Side-chain changes in a minibinder against an NTF2 family protein

The target was a nuclear transport factor 2 family protein from a Gammaproteobacteria bacterium, possibly a single domain of it. Its site was a mostly helical surface on which small and nonpolar residues lay among charged ones. All structures and outcomes here were computed rather than measured, so each ranking is only a prediction of binding.

Target sequence: MTTNAKAIVEAAIAALNAGDGEAFMATLADDIAWQFFGSHRFAGTFTGKQALGEGLFAVVDATMIDGLKVEVRKIIADGDCVVVEAKGDARSKAGLDYNNDYCLVFEVTNGKISHAREYLDSELVTRVFGPA

Starting binder, 84 residues: MTREEAIEAMARAAERDDYAGAVVVFFRQFPGKDPDGEHARELYQAIADAVKEREPGKDLDAFFAETLRIGRKWDRINRRERER

This is the structural model for those sequences.
Amino acid sequence: MTTNAKAIVEAAIAALNAGDGEAFMATLADDIAWQFFGSHRFAGTFTGKQALGEGLFAVVDATMIDGLKVEVRKIIADGDCVVVEAKGDARSKAGLDYNNDYCLVFEVTNGKISHAREYLDSELVTRVFGPA
Amino acid sequence: MTREEAIEAMARAAERDDYAGAVVVFFRQFPGKDPDGEHARELYQAIADAVKEREPGKDLDAFFAETLRIGRKWDRINRRERER
């Protein structure tokens, strides 16, 4: 029985919203590739859990008062591909709202998220996190 | 990045209340270092000295506490994942 990809992605989102970084990282493959598009400071690919944690999530922790939470608007699954439409709910230490609109495309391999492609409002990233 | 370059980069981040910049320097320039070890404490003292030389009276307690909290969190998470 192939593990349900939608359930795996839902568990990752629940861990994110709970602020549980260990649980979140446990949903990812060791060779996770987390890709951002655009020309903002995070654009490109974080490869592996260490790079993702240190290069992305630690920076989010440093910038935001209380991490990132998301409200899921829609989840669409087709086999091992899962698409999530979500709205962010966050506020920076500098007092800026960071309520991005996200579309994430996840690939699940062997019961773990192995690839993520993240689309968002790049201008908002730049306003809140600073330029590249 | 040399130890001296990391001290200066972290000191500049502290002067600007740039938590994100400090965290980036922390992970780039302190590989394999125990964030609670004597070496780490000596390094944070050198950073504090550099900041106070240029901005006497700057209160750095909250900045370092938060930077260390984040560093310890992700170092712990990454360590546990390697051990699984």

The starting binder met the target with two helices. Helix 2 presented Y19, V23 and F27 to a stretch including target E54, A58 and A62. Helix 4 laid I70, W74 and I77 on the target and formed salt bridges through E66, K73, R80 and E81. Each variant was made from, and compared with, the best design so far, called the incumbent. Changes always refer to the binder.

The D17→G/F27→L variant ranked far worse than the start. F27 had rested on target E54 and A58, whereas the smaller leucine made no steady contact, and binder V23 also lost target A58. Position 17, in a loop, was out of contact before and after. Lost packing was the likelier cause, although glycine may also have loosened the loop.

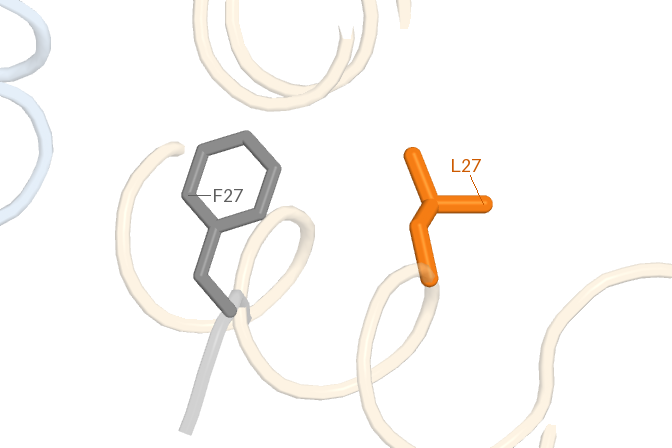
F27→L with the old binder laid onto the new pose, the old side chain gray and the new orange; target residues, blue in these close-ups, are too distant to appear. Dashes in these pictures mark polar contacts in a single prediction; the description keeps to bonds found in a majority of the models.

F27→Y/E66→L also ranked far lower, and the complex could not be placed with confidence. Tyrosine added a hydroxyl to the ring that had lain on target E54 and A58. Leucine removed the charge with which E66, on helix 4, had paired with target K93. Either could have been responsible.

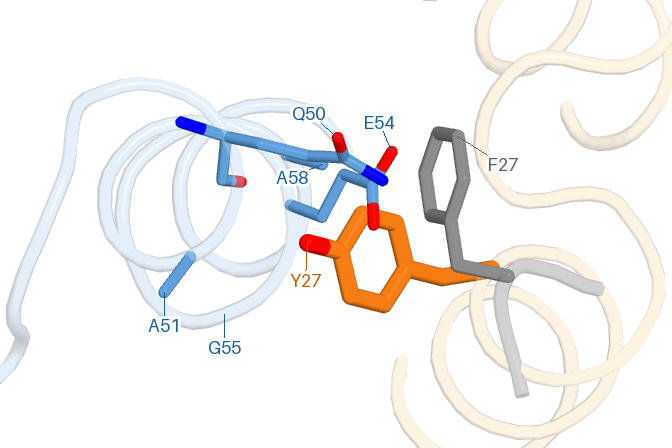
F27→Y with the variant laid onto the earlier pose, beside target Q50, E54, G55 and A58.

With F27→H/E81→K, the design ranked much worse. The more polar histidine ring kept target E54 but not A58. E81 had packed on target M25 and K49 and formed a salt bridge with the latter, while K81 held no steady contact, plausibly because the two lysines repelled each other. Binder Y19 also left target K93, and binder N78 lost its hydrogen bond to target E54.

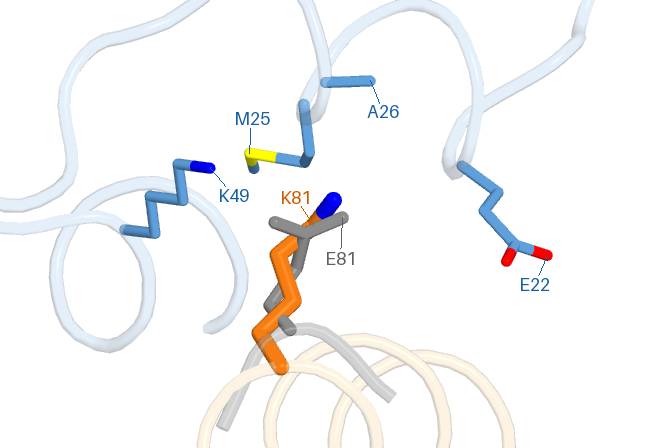
E81→K with target E22, M25, A26 and K49.

The F27→L/I70→M pair ranked far below the incumbent and gave no reliable pose. I70 had sat against target A58, D61 and A62, and flexible methionine may have filled that space less well than a branched side chain. Because F27→L had already appeared in a poor variant, the methionine could not be singled out.

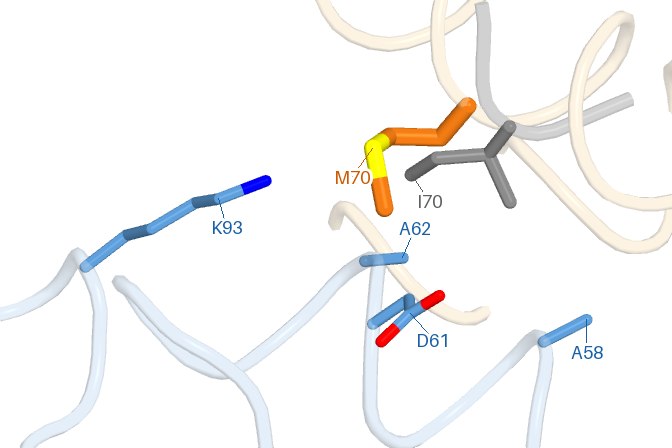
I70→M with target A58, D61, A62 and K93.

F27→I/N78→F ranked better and became the incumbent. I27 touched only target E54. On helix 4, N78 had packed on target Q50 and donated a hydrogen bond to E54; phenylalanine gave up that bond but spread over Q50, G53 and E54. Glycine leaves the backbone exposed, which may have suited a broad nonpolar group. Binder A20 gained target V59 and binder R28 formed a salt bridge with target E54, while some packing on target A58 and M25 was lost. The two changes were not separated.

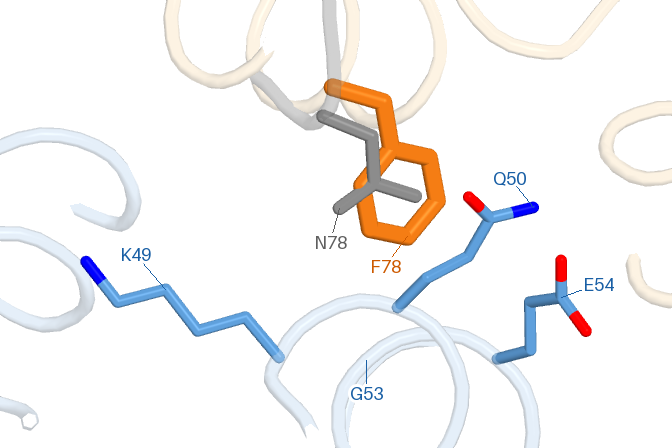
N78→F with target K49, Q50, G53 and E54.

Y19→R/I77→F/E81→R ranked far worse, leaving the binding mode unresolved. The variant put a positive charge where Y19 had packed on target A62 and K93, and another where E81 had paired with target K49. Both arginines would thus have faced lysines. The larger ring at 77 may also have been crowded where isoleucine had met target G21.

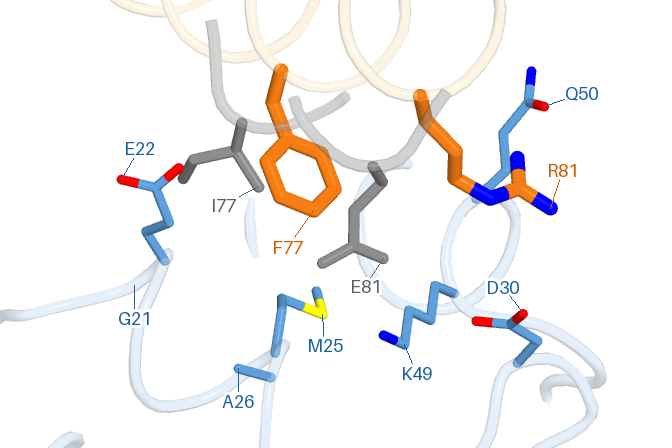
I77→F and E81→R with target G21, E22, M25, A26, D30 and K49.

For V23→I/R28→Y/F78→N, the ranking was much lower. I23 extended valine's contact with target A62 to A58 and V59, but Y28 left the target, ending the salt bridge to E54. N78 regained its hydrogen bond to target E54 and lost the ring's packing on G53 and E54. Extra contact at 23 evidently did not make up for the rest, and the result was consistent with a preference for a nonpolar residue at 78.

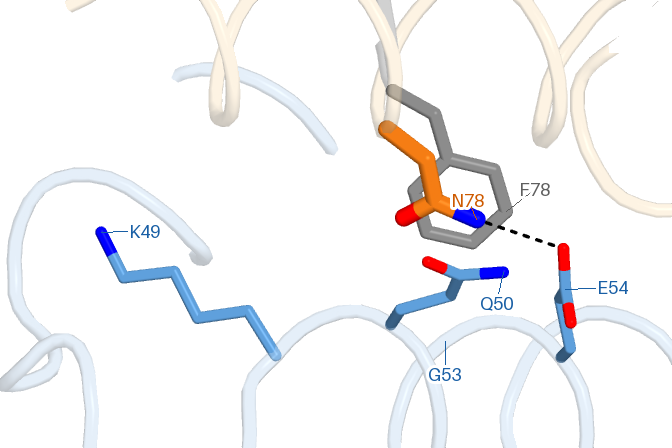
F78→N with target K49, Q50, G53 and E54.

A6→V/F26→Y/F78→L ranked higher, and all three changes were carried forward. Positions 6 and 26, on helices 1 and 2, had no steady target contact in either form. Leucine kept target Q50 and G53 but released E54. Binder E81 returned to target M25, and binder R82 gained a hydrogen bond to target Q50. The smaller side chain may have let the end of helix 4 settle closer, though effects of the other two changes within the binder could not be excluded.

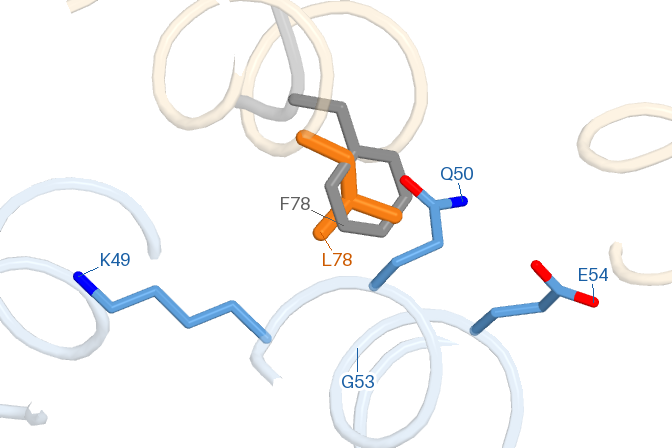
F78→L with target K49, Q50, G53 and E54.

E66→W/R84→H ranked about level with the incumbent and was not kept. Tryptophan gave up the salt bridge to target K93 but still packed on it, reached I65 and formed a hydrogen bond to the backbone of A62. At the binder's C terminus, histidine shed both a salt bridge to target D30 and an unfavorable approach to target K49. Gains and losses may have cancelled, and the E66 salt bridge appeared to be replaceable.

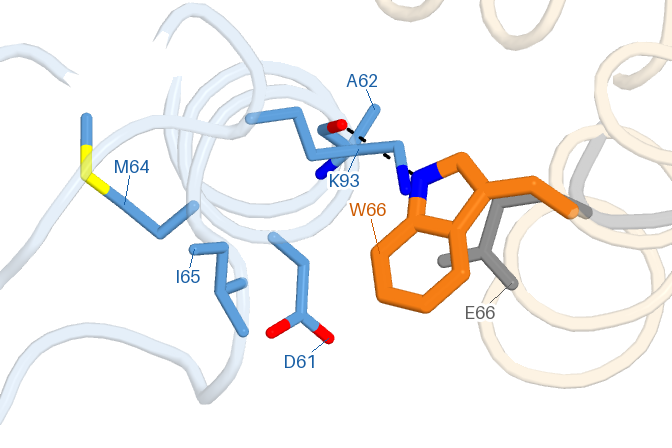
E66→W with target D61, A62, M64, I65 and K93.

The W74→M/E81→R/R84→N variant ranked far lower, with no dependable pose. W74, in helix 4, had covered target M25, G53, F57 and A58 and donated a hydrogen bond to D61. Methionine offered neither the flat surface nor the donor. The variant also reversed the charge facing target K49 and removed the one paired with target D30, so several losses coincided.

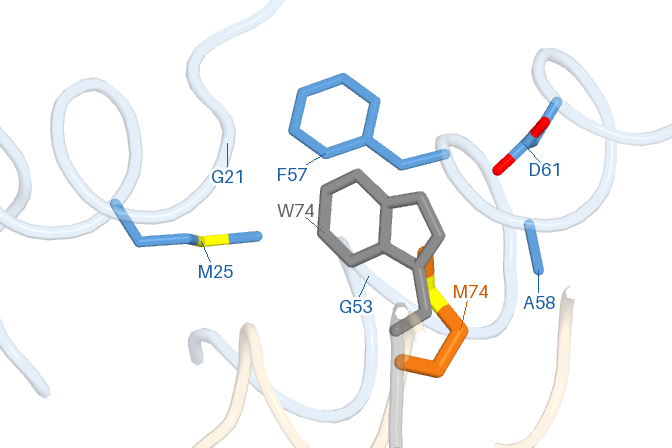
W74→M with target G21, M25, G53, F57, A58 and D61.

A20→R/W74→F likewise ranked much worse and could not be docked convincingly. Phenylalanine preserved an aromatic ring at 74, but a smaller one without the NH that had bonded to target D61. On helix 2, a long charged side chain replaced the alanine touching target V59. Aromatic character at 74 was not enough in this combination.

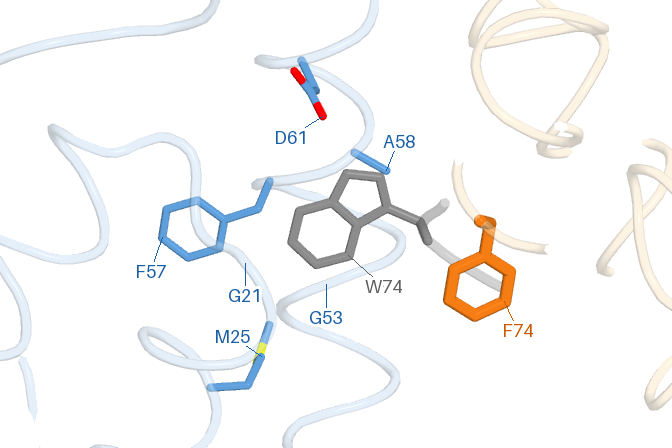
W74→F with the variant laid onto the earlier pose, beside target M25, G53, F57, A58 and D61.

R28→A/L78→A placed the design far lower. A28 lost the packing and salt bridge that arginine had made with target E54, and A78 retained target Q50 but no longer reached G53. Binder V23 and I70 regained target A58, while binder A20 and E81 lost target V59 and M25, respectively. Shortening both side chains probably left the surface around target G53 and E54 poorly covered.

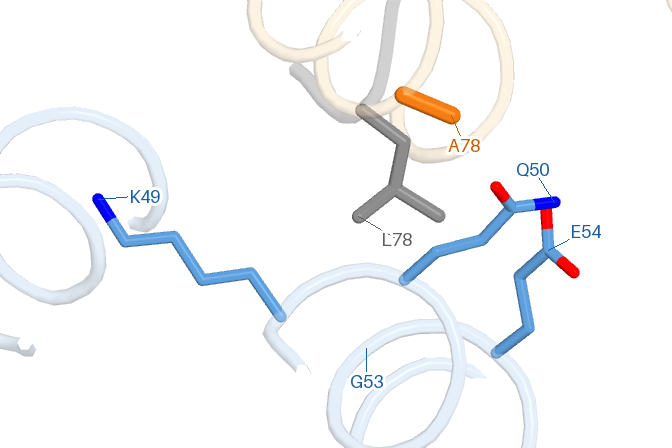
L78→A with target K49, Q50, G53 and E54.

With A20→F/W74→V, the ranking was far worse and the pose uncertain. Valine was too short to be expected to span the patch from target M25 to A58, and it could not form a hydrogen bond to target D61. The new ring at 20 may meanwhile have crowded target V59. More bulk on helix 2 did not compensate for less on helix 4.

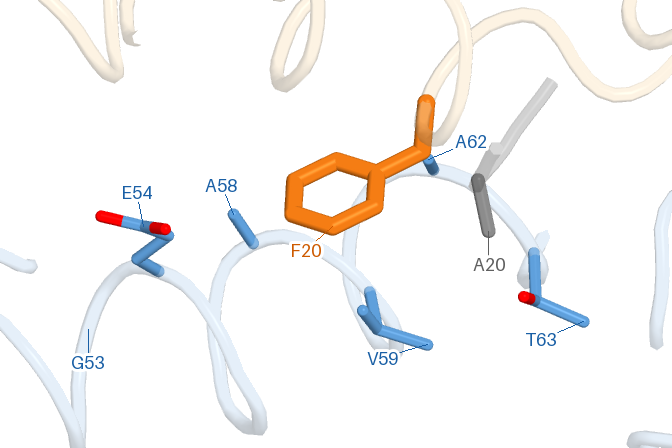
A20→F with the variant laid onto the earlier pose, beside target E54, A58, V59, A62 and T63.

V6→A/T67→F/K73→F ranked much lower, and no clear complex emerged. Of the three original residues, only K73 had engaged the target, through a salt bridge with D61. Placing a nonpolar ring beside that carboxylate was a plausible cause, although changes at 6 or 67 could have disturbed the binder's own packing.

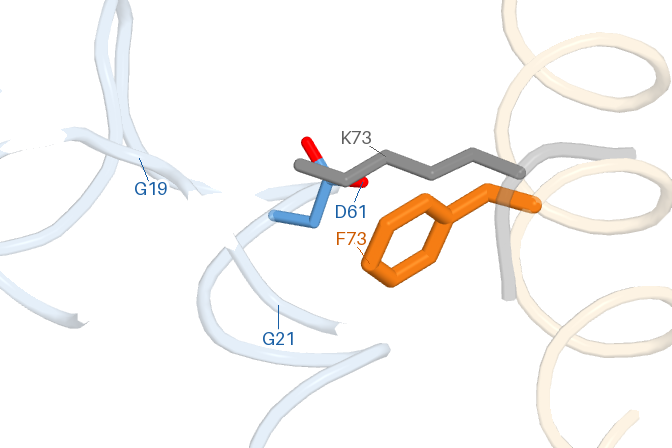
K73→F with target G19, G21 and D61.

T67→F/G71→M ranked better and replaced the incumbent. Neither of these helix 4 positions held a steady target contact before or after, so any effect was presumably indirect. Methionine favors a helix more than glycine does, and the two larger side chains may have filled space within the binder. Binder V23 and I70 regained target A58, and the backbone of binder G32 formed a hydrogen bond to target E54. The A20 contact with target V59 and the R28 salt bridge were lost, as was the close approach of binder R84 to target K49. F67 was therefore acceptable, at least alongside M71.

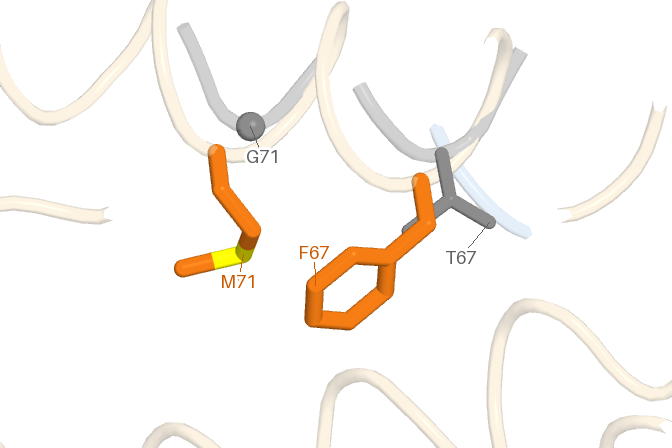
T67→F and G71→M, with no target residue close enough to be drawn.

The I77→V/L78→Q variant ranked far worse and lacked a trustworthy pose. In the incumbent, I77 lay on target G21, E22 and M25, and L78 on target K49 and Q50. Shortening one and making the other polar probably weakened the nonpolar face of helix 4 at adjacent positions.

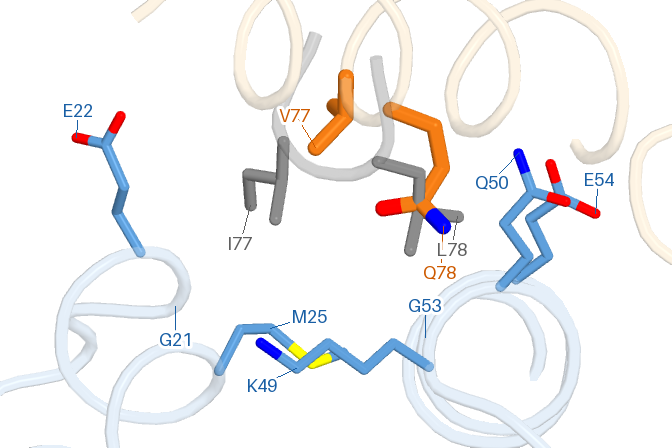
I77→V and L78→Q with target G21, E22, M25, K49, Q50 and G53.

A20→W/V23→F gave a much lower ranking. A20 had only grazed the target, and tryptophan did pack on target A62, but F23 lost valine's hold on A58 and A62. Binder Y19 left target A62 and K93, and binder E66 no longer packed on K93. New contacts appeared, including a salt bridge from binder D18 to target R41 and packing of binder R28 on target F46. This pattern suggested that the two large rings had pushed helix 2 into a different position.

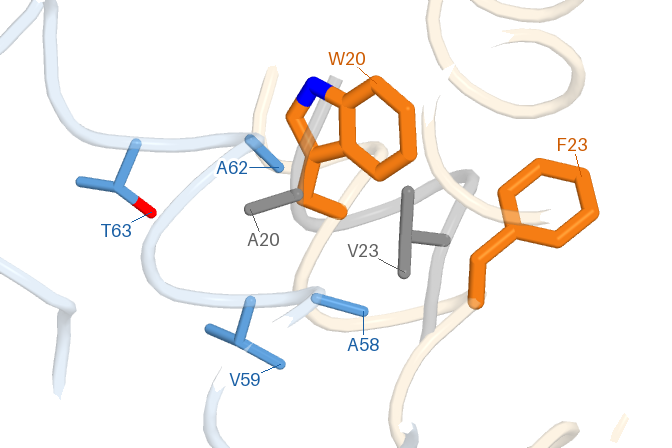
A20→W and V23→F with target A58, V59, A62 and T63.

L78→F/R80→H ranked worse. Phenylalanine added target G53 and E54 to leucine's contacts with K49 and Q50, but binder R82 lost its hydrogen bond to target Q50. Histidine made only a hydrogen bond to target E22, where R80 had both packed and formed a salt bridge. F78 had served in an earlier incumbent, so the lost charge pair may have mattered, but broader contact at 78 again failed to coincide with a higher rank than leucine's.

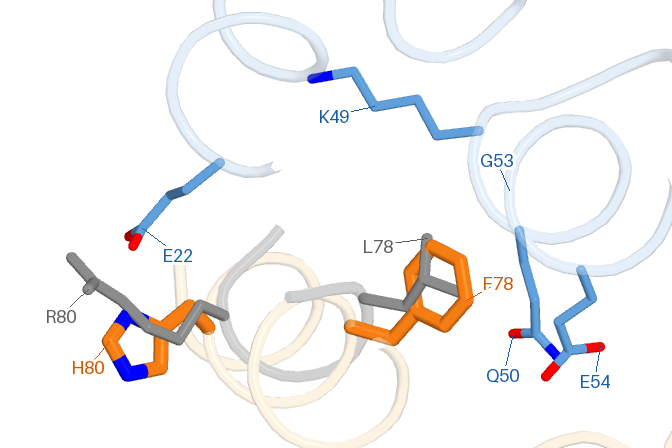
L78→F and R80→H with target E22, K49, Q50, G53 and E54.

A20→I/E66→A/R80→E ranked far lower, without a well-defined pose. E80 set a negative charge against target E22, its former salt-bridge partner. A66 removed the charge and most of the side chain that had met target K93, and I20 added bulk near target V59, A62 and T63. Their separate costs were unknown.

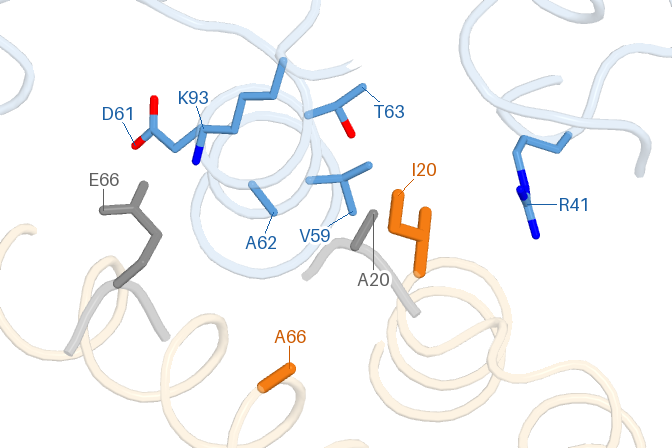
A20→I and E66→A with target R41, V59, D61, A62, T63 and K93.

The best design overall was the incumbent established by T67→F/G71→M. It carried A6→V/F26→Y/F27→I/T67→F/G71→M/N78→L relative to the start, ranked far better than the start and had a confidently predicted interface. Of the changed residues, only I27 and L78 touched the target steadily.

Final sequence: MTREEVIEAMARAAERDDYAGAVVVYIRQFPGKDPDGEHARELYQAIADAVKEREPGKDLDAFFAEFLRIMRKWDRILRRERER

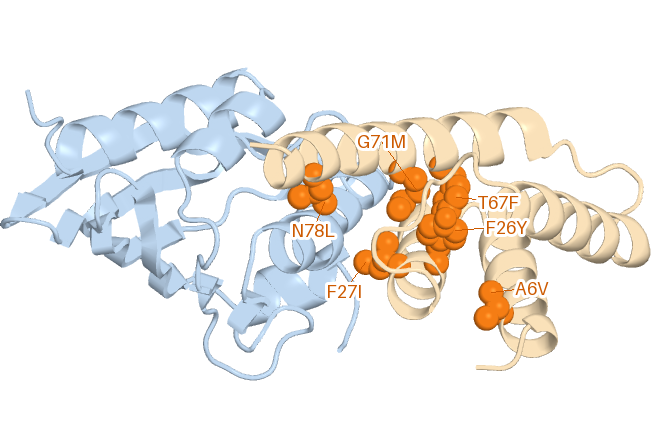
The final complex, with the target pale blue, the binder pale orange and the side chains that differ from the start as orange spheres.

The predictions favored a nonpolar stripe on binder helix 4, centered on W74 over target M25, G53, F57 and A58, with its ring NH available to D61. Branched I70 and I77 flanked it, and position 78 did best as leucine against target K49 and Q50, with phenylalanine also workable. On helix 2, the favored set was Y19 against target A62 and K93, a small residue at 20, V23 on target A58 and A62, and I27 on target E54. Around this core the predictions favored complementary charges: binder K73 with target D61, R80 with target E22, E81 with target K49, and E66 with target K93, where tryptophan also seemed tolerable. Large nonpolar residues at 67 and 71 were favored together despite making no steady target contact.

The predictions argued against replacing W74, enlarging position 20, putting a ring at 23, making 78 tiny or polar, and removing or reversing the charges at 73, 80 and 81. Every variant combined several changes, so these preferences remained inferences about individual positions.